# Substitutions in a minibinder against shikimate kinase

The target is shikimate kinase from Bacillales.

Target sequence: MGVIFVTGLSGVGKTSVLRKLENEGYDVVDTDEHGFTKKITTVEGEEIVWDEEKISHLIERRKRSHLVLSGCYSNQGKFYQSFDYVVLLEVPLDVMLDRVNQRDTNPYGKHPGERAAIIESFTYVLPKLRASANVVIDTSKVGISETADRLKSLMIIANQVRI

Starting binder: QELKEIFIRFKSEFKDFKRFIRRQKKRKGSDKAELQSLINDFFNKMLDEFMEILEAGDEELLKEVLEMFKEFKEFQKEFR

Computed backbone of the complex, before any changes:
């Protein structure tokens, strides 16, 4: 049984890849949803992080099928020893910024803060994610189907003979 | 058969790749980030090349491919 963790900045394709795997019958969990996070207070303000007890419980209760979970939270590093593979999905900064500009959501409500947050994440978060990843996939060059195929290969490798 | 020939050819490529990377690490001025990028590219190539073998029911070939991935994982640790 294997646990694959898919991480990356917002907009790199984590949700699309997990959805494809889910449609093919794989056990997936997008930790952005279903109550796996909580709000904490830090010296710099409020932050949304993994609820560590719920994440621990999820990993420990995995079934015979493979588990693929996704997320990008500051406390995720505490769990890297529990993952068989950590996969980083990334795109170039200019591709990410273009995707934000092409959204037809309310630009005055989120757009200026979203751009600044993206640039900050590329500067301060992405290098840490890259340093901790077992494999890095550029989803601007590799499509969602090919990315999902690589994740399936990793699941087979991680699940080599447990019985 | 065709999958076995692909494996044999790639095994030779992996041997040459390891030798190349180890040589580059010993050179003065070697760029750690560049070596890590090359190793990442090779891992992605392995995942793509062996996908059919990993999904096939050939137990002997599957065993050999899995040993190569285990060897690659140990090789990666050399360069972290």
């Amino acid at each position: 049984m294997g646990v694959i963790f898919v991480t990356g900045l917002s907009g790199v394709g984590k949700t699309s890849v997990l959805r494809k795997l889910e449609n093919e019958g794989y056990d997936v969990v997008d930790t952005d949803e279903h109550g796996f996070t909580k709000k904490i207070t830090t010296v710099e303000g409020e932050e949304i992080v993994w609820d560590e007890e719920k994440i621990s419980h999820l990993i420990e209760r995995r079934k015979r099928s493979h588990l693929v979970l996704s997320g990008c939270y500051s406390n995720q590093g505490k769990f890297y020893q529990s993952f068989d593979y950590v996969v980083l999905l990334e795109v170039p900064l200019d591709v990410m910024l273009d995707r934000v500009n092409q959204r037809d959501t309310n630009p005055y409500g989120k757009h200026p803060g979203e751009r600044a947050a993206i640039i900050e994440s590329f500067t301060y978060v992405l290098p840490k994610l890259r340093a901790s990843a077992n494999v890095v996939i550029d989803t601007s060059k590799v499509g969602i189907s090919e990315t999902a195929d690589r994740l399936k290969s990793l699941m087979i490798i991680a699940n080599q003979v447990r019985i | 058969q065709e999958l076995k020939e692909i494996f044999i050819r790639f095994k030779s490529e992996f041997k040459d790749f390891k030798r190349f990377i180890r040589r580059q690490k010993k050179r003065k001025g070697s760029d750690k980030a560049e070596l890590q990028s090359l190793i990442n590219d090779f891992f992605n190539k392995m995942l793509d090349e062996f996908m059919e073998i990993l999904e096939a029911g050939d137990e002997e070939l599957l065993k050999e491919v899995l040993e190569m991935f285990k060897e690659f994982k140990e090789f990666q640790k050399e360069f972290r």

All structures and outcomes here are computed predictions, and none has been confirmed by experiment.

## Round 1: D48W/K73Y

The starting binder is the first reference. Its D48, on helix 2, forms a salt bridge with target R150, while K73, on helix 3, grazes target D84 and Y85. Predicted affinity following D48W/K73Y turns out far lower.

W48 lies against target E146 and Y73 against target V161. The salt bridge is gone, as are the hydrogen bonds from binder N44 to R150 and from binder Q76 to the target's N134 backbone. Trading polar pairings for bulky rings probably costs more than it returns, though either substitution could be responsible.

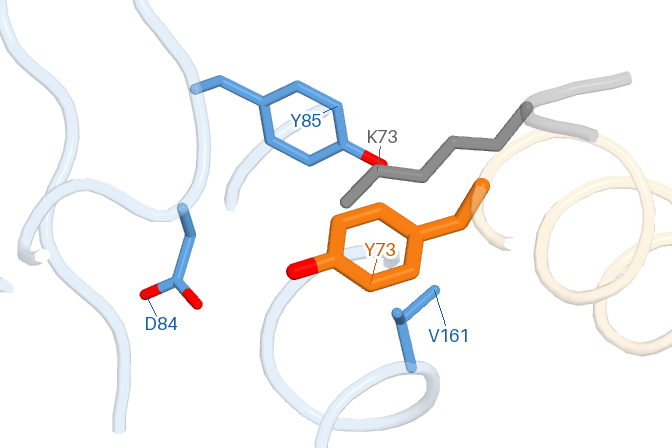
K73Y near target D84, Y85 and V161, with the old side chain gray, the new one orange and target residues blue. Each close-up shows one of several predicted models, with close polar atoms joined by dashes; the text counts only contacts that most of the models share.

## Round 2: L54F/R80Q

Binder L54, on helix 2, rests against target S153, I156 and I157. R80, the binder's last residue, brushes target N134. If L54F/R80Q is introduced, binding is predicted to stay about the same.

F54 keeps only I156, and Q80 remains at the fringe. Binder M51 picks up S153, perhaps making up for some lost packing. The reference stands.

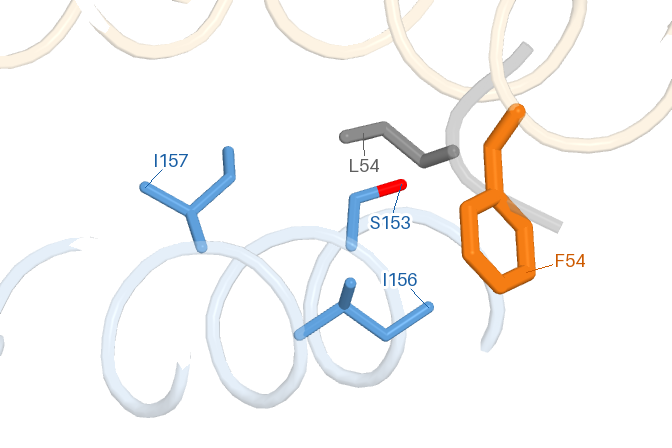
L54F beside target S153, I156 and I157.

## Round 3: F43M

Binder F43, on helix 2, sits in a hydrophobic patch formed by target Y85, V135 and L154. With F43M, the binder outperforms the reference in the prediction.

M43 retains Y85 and V135 but gives up L154, so the contacts alone do not explain the gain. A flexible, unbranched side chain may fit here more comfortably than a rigid ring. F43M is carried forward into the new reference.

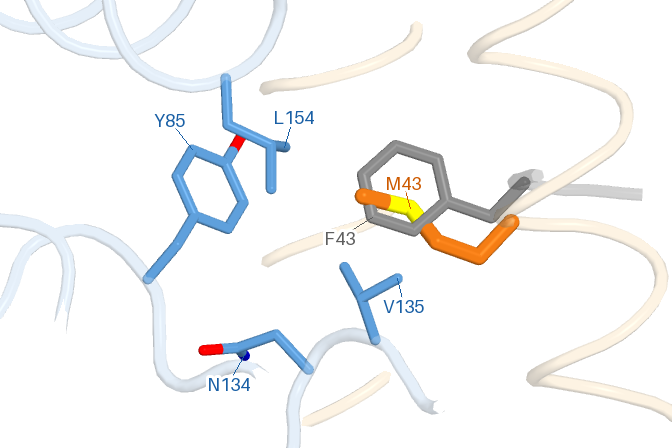
F43M among target Y85, N134, V135 and L154.

## Round 4: N44F/R80I

Binder N44, on helix 2, hydrogen bonds to target R150 and the backbone of target V136. Binder R80 skims target A131, S132 and N134. Bearing N44F/R80I, the binder is predicted to bind much less strongly.

No reliable bound arrangement emerges, so new contacts cannot be assigned. Phenylalanine cannot reproduce the hydrogen bonds of an amide side chain, making N44F the likelier cause, although this pair does not isolate it.

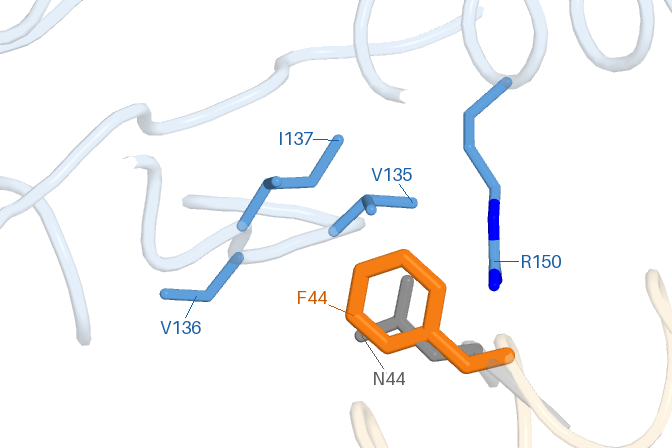
N44F near target V135, V136, I137 and R150.

## Round 5: Q36M

Binder Q36, early in helix 2, leans on target A131. If Q36M were made, the predicted binding would be essentially untouched.

M36 only grazes target R130 and A131. Binder L47 gains packing on target R150, while binder Q76 loses a hydrogen bond to target N134. Position 36 seems to contribute little, and the reference keeps glutamine.

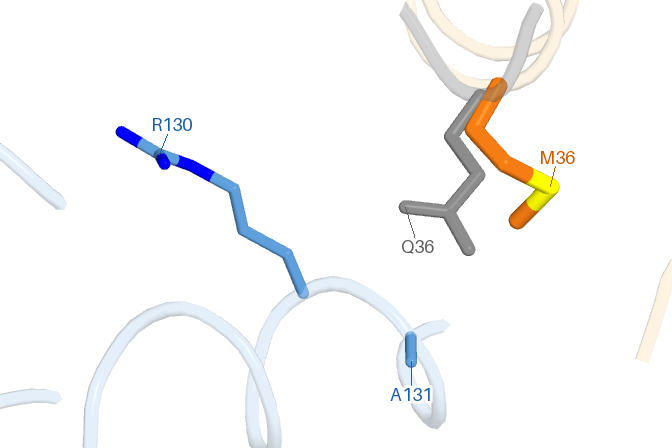
Q36M beside target R130 and A131.

## Round 6: K73L

In the current reference, binder K73 hydrogen bonds to the backbone of target D84 and lies along target Y85. The affinity prediction for K73L points down.

L73 still reaches Y85, but its side chain has nothing to donate to a backbone carbonyl. Binder M43 also loses Y85, and binder F50 loses target S153. The missing hydrogen bond is a plausible cause, so the polar tip of lysine may matter more than its greasy stem.

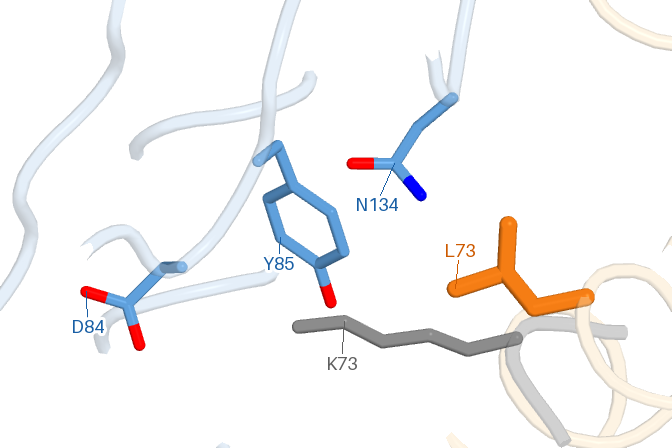
K73L near target D84, Y85 and N134.

## Round 7: K70G/R80K

Binder K70, on helix 3, packs against target V161, and binder R80 lightly touches the target's 131–134 stretch. Computed affinity following K70G/R80K turns out about unchanged.

G70 gives up most of the V161 contact, while K80 hydrogen bonds to the backbone of target S132 and A133. The effects may cancel, or both may be minor. Neither substitution is kept.

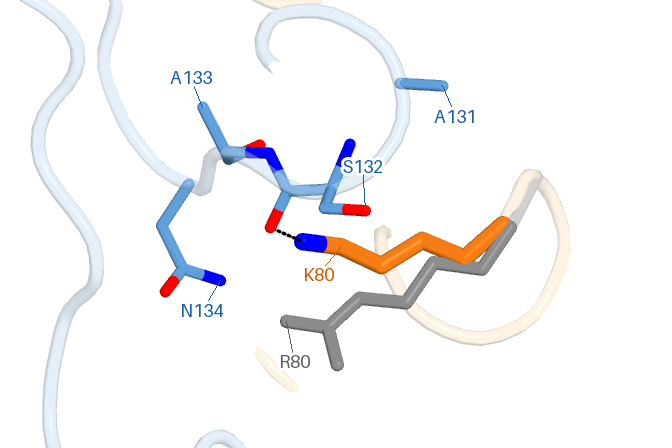
R80K beside target A131, S132, A133 and N134.

## Round 8: F50V/F69M

Binder F50, on helix 2, covers target S153, I156 and I157, and binder F69, on helix 3, also meets I157. If F50V/F69M is introduced, binding is expected to weaken.

M69 preserves the I157 contact, but V50 makes no lasting contact with the target. Valine is probably too short to reach this largely nonpolar helix face, and it also favors helices less. A cost from F69M cannot be excluded.

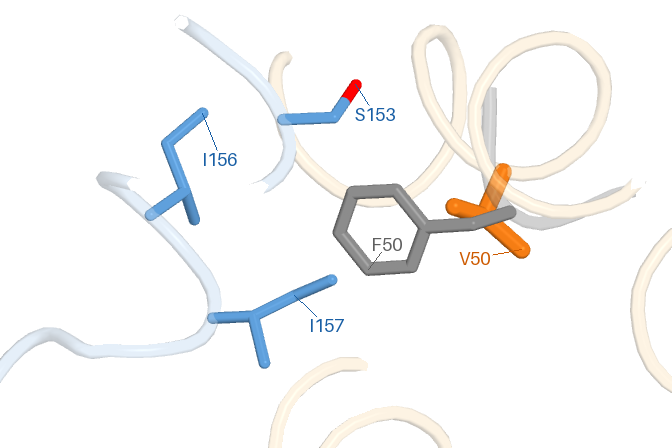
F50V facing target S153, I156 and I157.

## Round 9: E34K

Binder E34, near the start of helix 2, has no persistent target contact. Assessed computationally, the E34K binder performs like the reference.

K34 stays clear of the target too, which likely explains why even a charge reversal makes no real difference. The reference is unchanged.

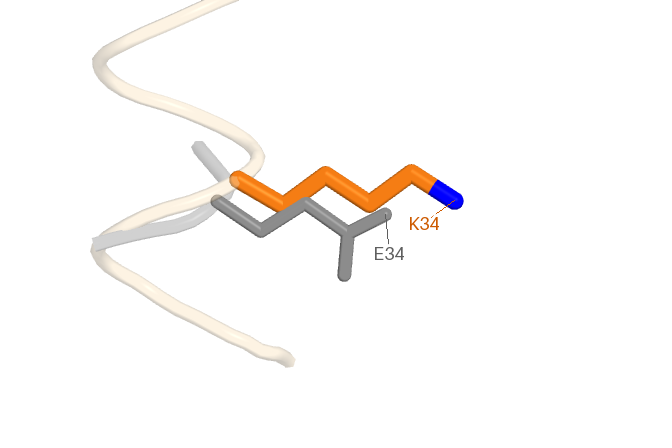
E34K, with no target residue close enough to be drawn.

## Round 10: M43L/F69L

Binder M43 packs against target Y85 and V135, and binder F69 against target I157. Bearing M43L/F69L, the modelled binder binds far less strongly.

L43 keeps V135 but misses Y85. L69 still meets I157, while binder F50 comes away from target S153 and I156. Branched leucine may lack the reach of methionine at 43, and a smaller residue at 69 may support the helices less well. Whichever dominates, keeping both positions hydrophobic is not enough.

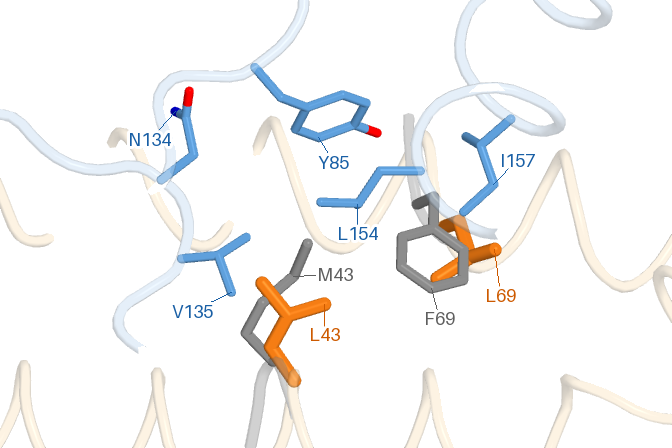
M43L/F69L with target Y85, N134, V135, L154 and I157.

## Round 11: F50V/K73A

Binder F50 lies over target S153, I156 and I157, while binder K73 engages the target's D84 backbone and Y85. If F50V/K73A were made, binding would probably be compromised, according to the prediction.

Neither shortened side chain holds a steady target contact, and binder M43 loses Y85. The result agrees with rounds 6 and 8, suggesting that reach matters at these positions, but it does not divide the loss between them.

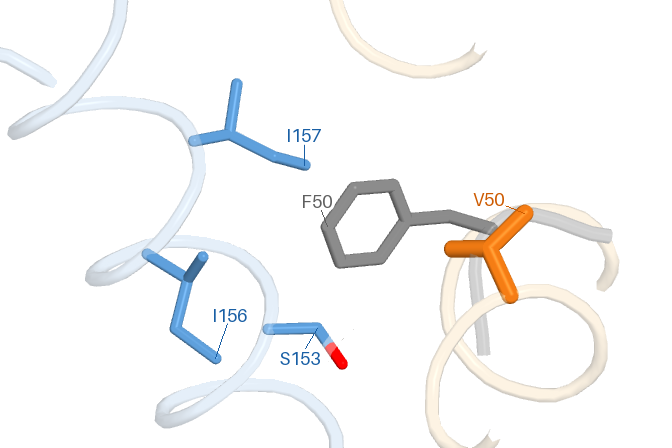
F50V near target S153, I156 and I157.

## Round 12: N44A

Binder N44 links the backbone of target V136 with target R150 through hydrogen bonds. For N44A, the affinity prediction falls steeply.

A44 is left just brushing R150. Binder N40 also loses its hydrogen bond to the V136 backbone, and binder F50 slips off target S153 and I156. This single substitution isolates the importance of N44. Since a small replacement fares badly, as the large one did in round 4, the amide's hydrogen bonds probably hold helix 2 in register against the target's strand.

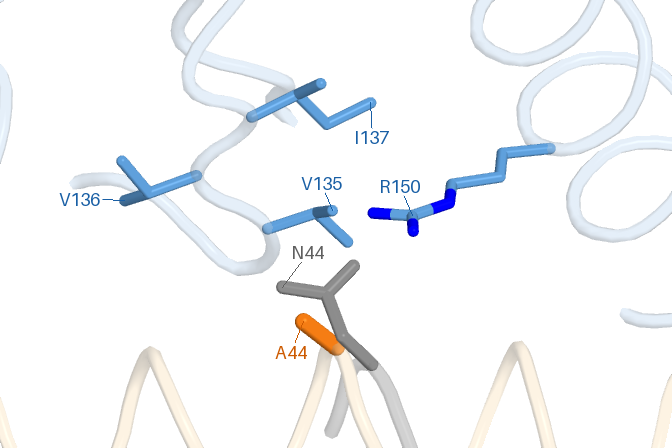
N44A near target V135, V136, I137 and R150.

## Round 13: K73R

Binder K73 donates a hydrogen bond to the target's D84 backbone and rests on target Y85. Predicted affinity following K73R turns out much the same.

R73 keeps the hydrogen bond but loses the Y85 packing, the reverse of leucine in round 6. Together with the losses seen in the tyrosine and alanine variants, this suggests that position 73 needs a long, positively charged donor. The reference retains lysine.

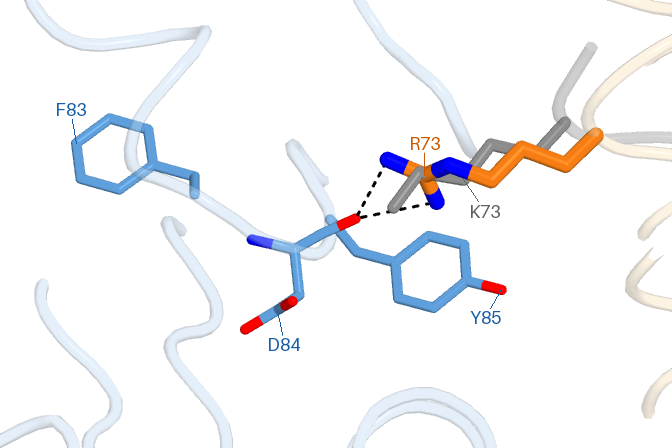
K73R beside target F83, D84 and Y85.

## Round 14: N40Q/R80Q

Binder N40, on helix 2, packs on target V136 and hydrogen bonds to its backbone. Binder R80 skims target A131, S132 and N134. If N40Q/R80Q is introduced, binding is predicted to improve.

Q40 still packs on V136, but its amide now bonds to the backbone of target R130 and A133. Q80 remains peripheral. Elsewhere, binder L47 gains target V135, binder D48 pairs with target R150, and the binder's I53 backbone bonds to target R162, although binder F50 leaves target S153 and I156.

The extra methylene at 40 plausibly lets the amide reach better partners. R80Q made no evident difference alongside L54F in round 2, but neither substitution is tested alone. Both are carried forward into the new reference.

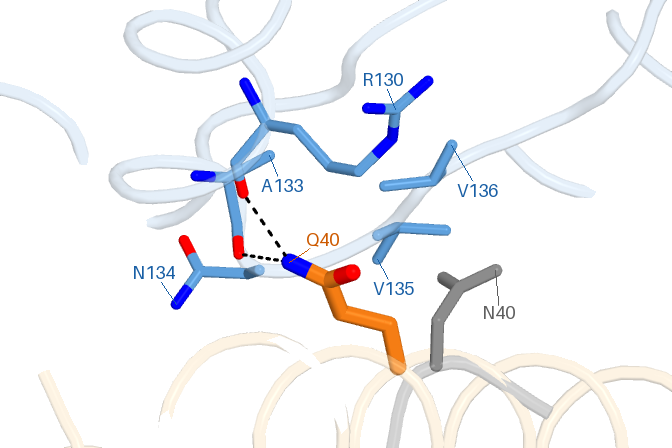
N40Q with target R130, A133, N134, V135 and V136.

## Round 15: Q36M/L66Y

Binder Q36 now only grazes target A131, while binder L66, on helix 3, nestles against target I156, I157 and Q160. With Q36M/L66Y, the binder is computed to underperform the reference.

M36 stays marginal. Y66 keeps I157 and Q160 but loses I156, and the backbone of binder I53, L54 and E55 no longer bonds to target R162. Q36M alone was neutral on the previous reference, so the likelier cause is the bulky tyrosine disturbing this end of the interface.

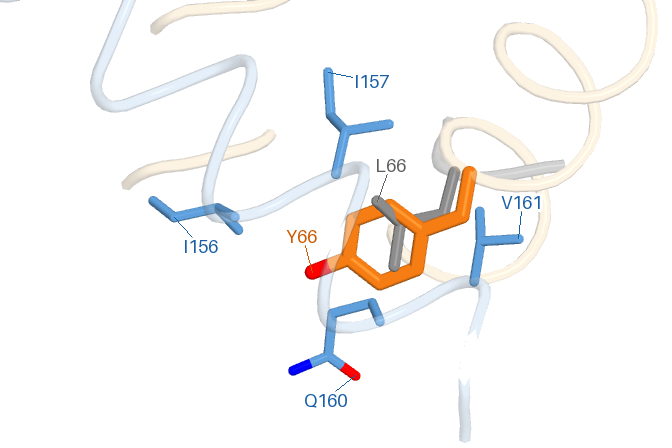
L66Y near target I156, I157, Q160 and V161.

## Round 16: A33P/M51Q

On helix 2, binder A33 has no steady target contact, and binder M51 packs against target D149. Bearing A33P/M51Q, the binder is predicted to bind with about unchanged strength.

P33 remains away from the target, near the start of the helix, where proline is most easily accommodated. Q51 lightly touches target D149 and S153, suggesting that the methionine's packing adds little. Neither substitution is kept.

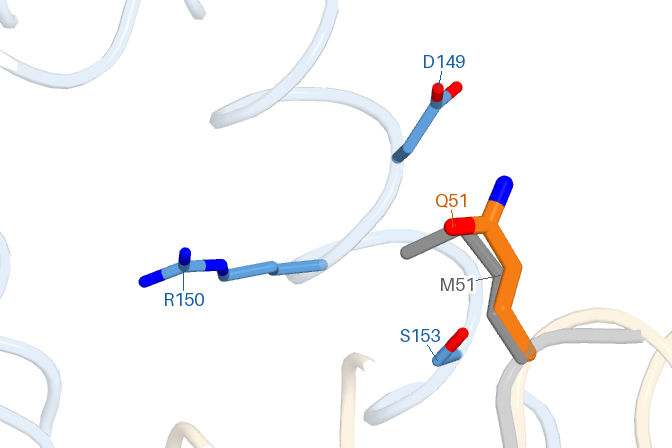
M51Q beside target D149, R150 and S153.

## The final design and what the target favors

The best design is the reference from round 14, carrying N40Q/F43M/R80Q. Its predicted binding is far better than that of the starting binder, and its interface is modelled with confidence.

Final binder: QELKEIFIRFKSEFKDFKRFIRRQKKRKGSDKAELQSLIQDFMNKMLDEFMEILEAGDEELLKEVLEMFKEFKEFQKEFQ

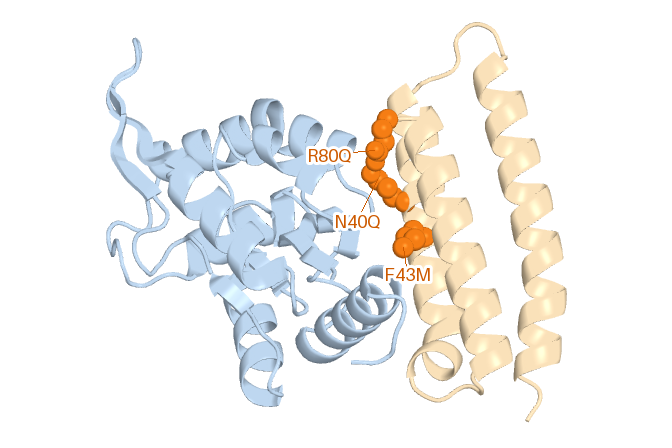
The final complex, with the target pale blue, the binder pale orange and side chains that differ from the start as orange spheres.

The predictions favor polar side chains that reach the target's backbone. Binder N44, bonding to the target's V136 backbone and R150, is the clearest requirement. Glutamine at 40 reaches the backbone of target R130 and A133, lysine or arginine at 73 reaches that of target D84, and binder Q76 engages target N134. Binder D48 adds a salt bridge to target R150.

They also favor hydrophobic side chains of the proper shape. Methionine is preferred to phenylalanine at 43, against target Y85 and V135. Binder L47 covers target V135 and L154, while binder L54, L66 and F69 gather around target I157, and the binder's backbone at the end of helix 2 bonds to target R162. Phenylalanine at 50 seems worth retaining, though it is never changed alone and is not among the final design's main contacts.

Binder positions 33, 34, 36, 51 and 70 appear tolerant of the changes tried, and 80 accommodates lysine or glutamine. The predictions argue most directly against removing the hydrogen bonding at 44 or 73. On the less direct evidence of paired substitutions, they also discourage bulky aromatics at 48 or 66, valine at 50, and leucine at both 43 and 69.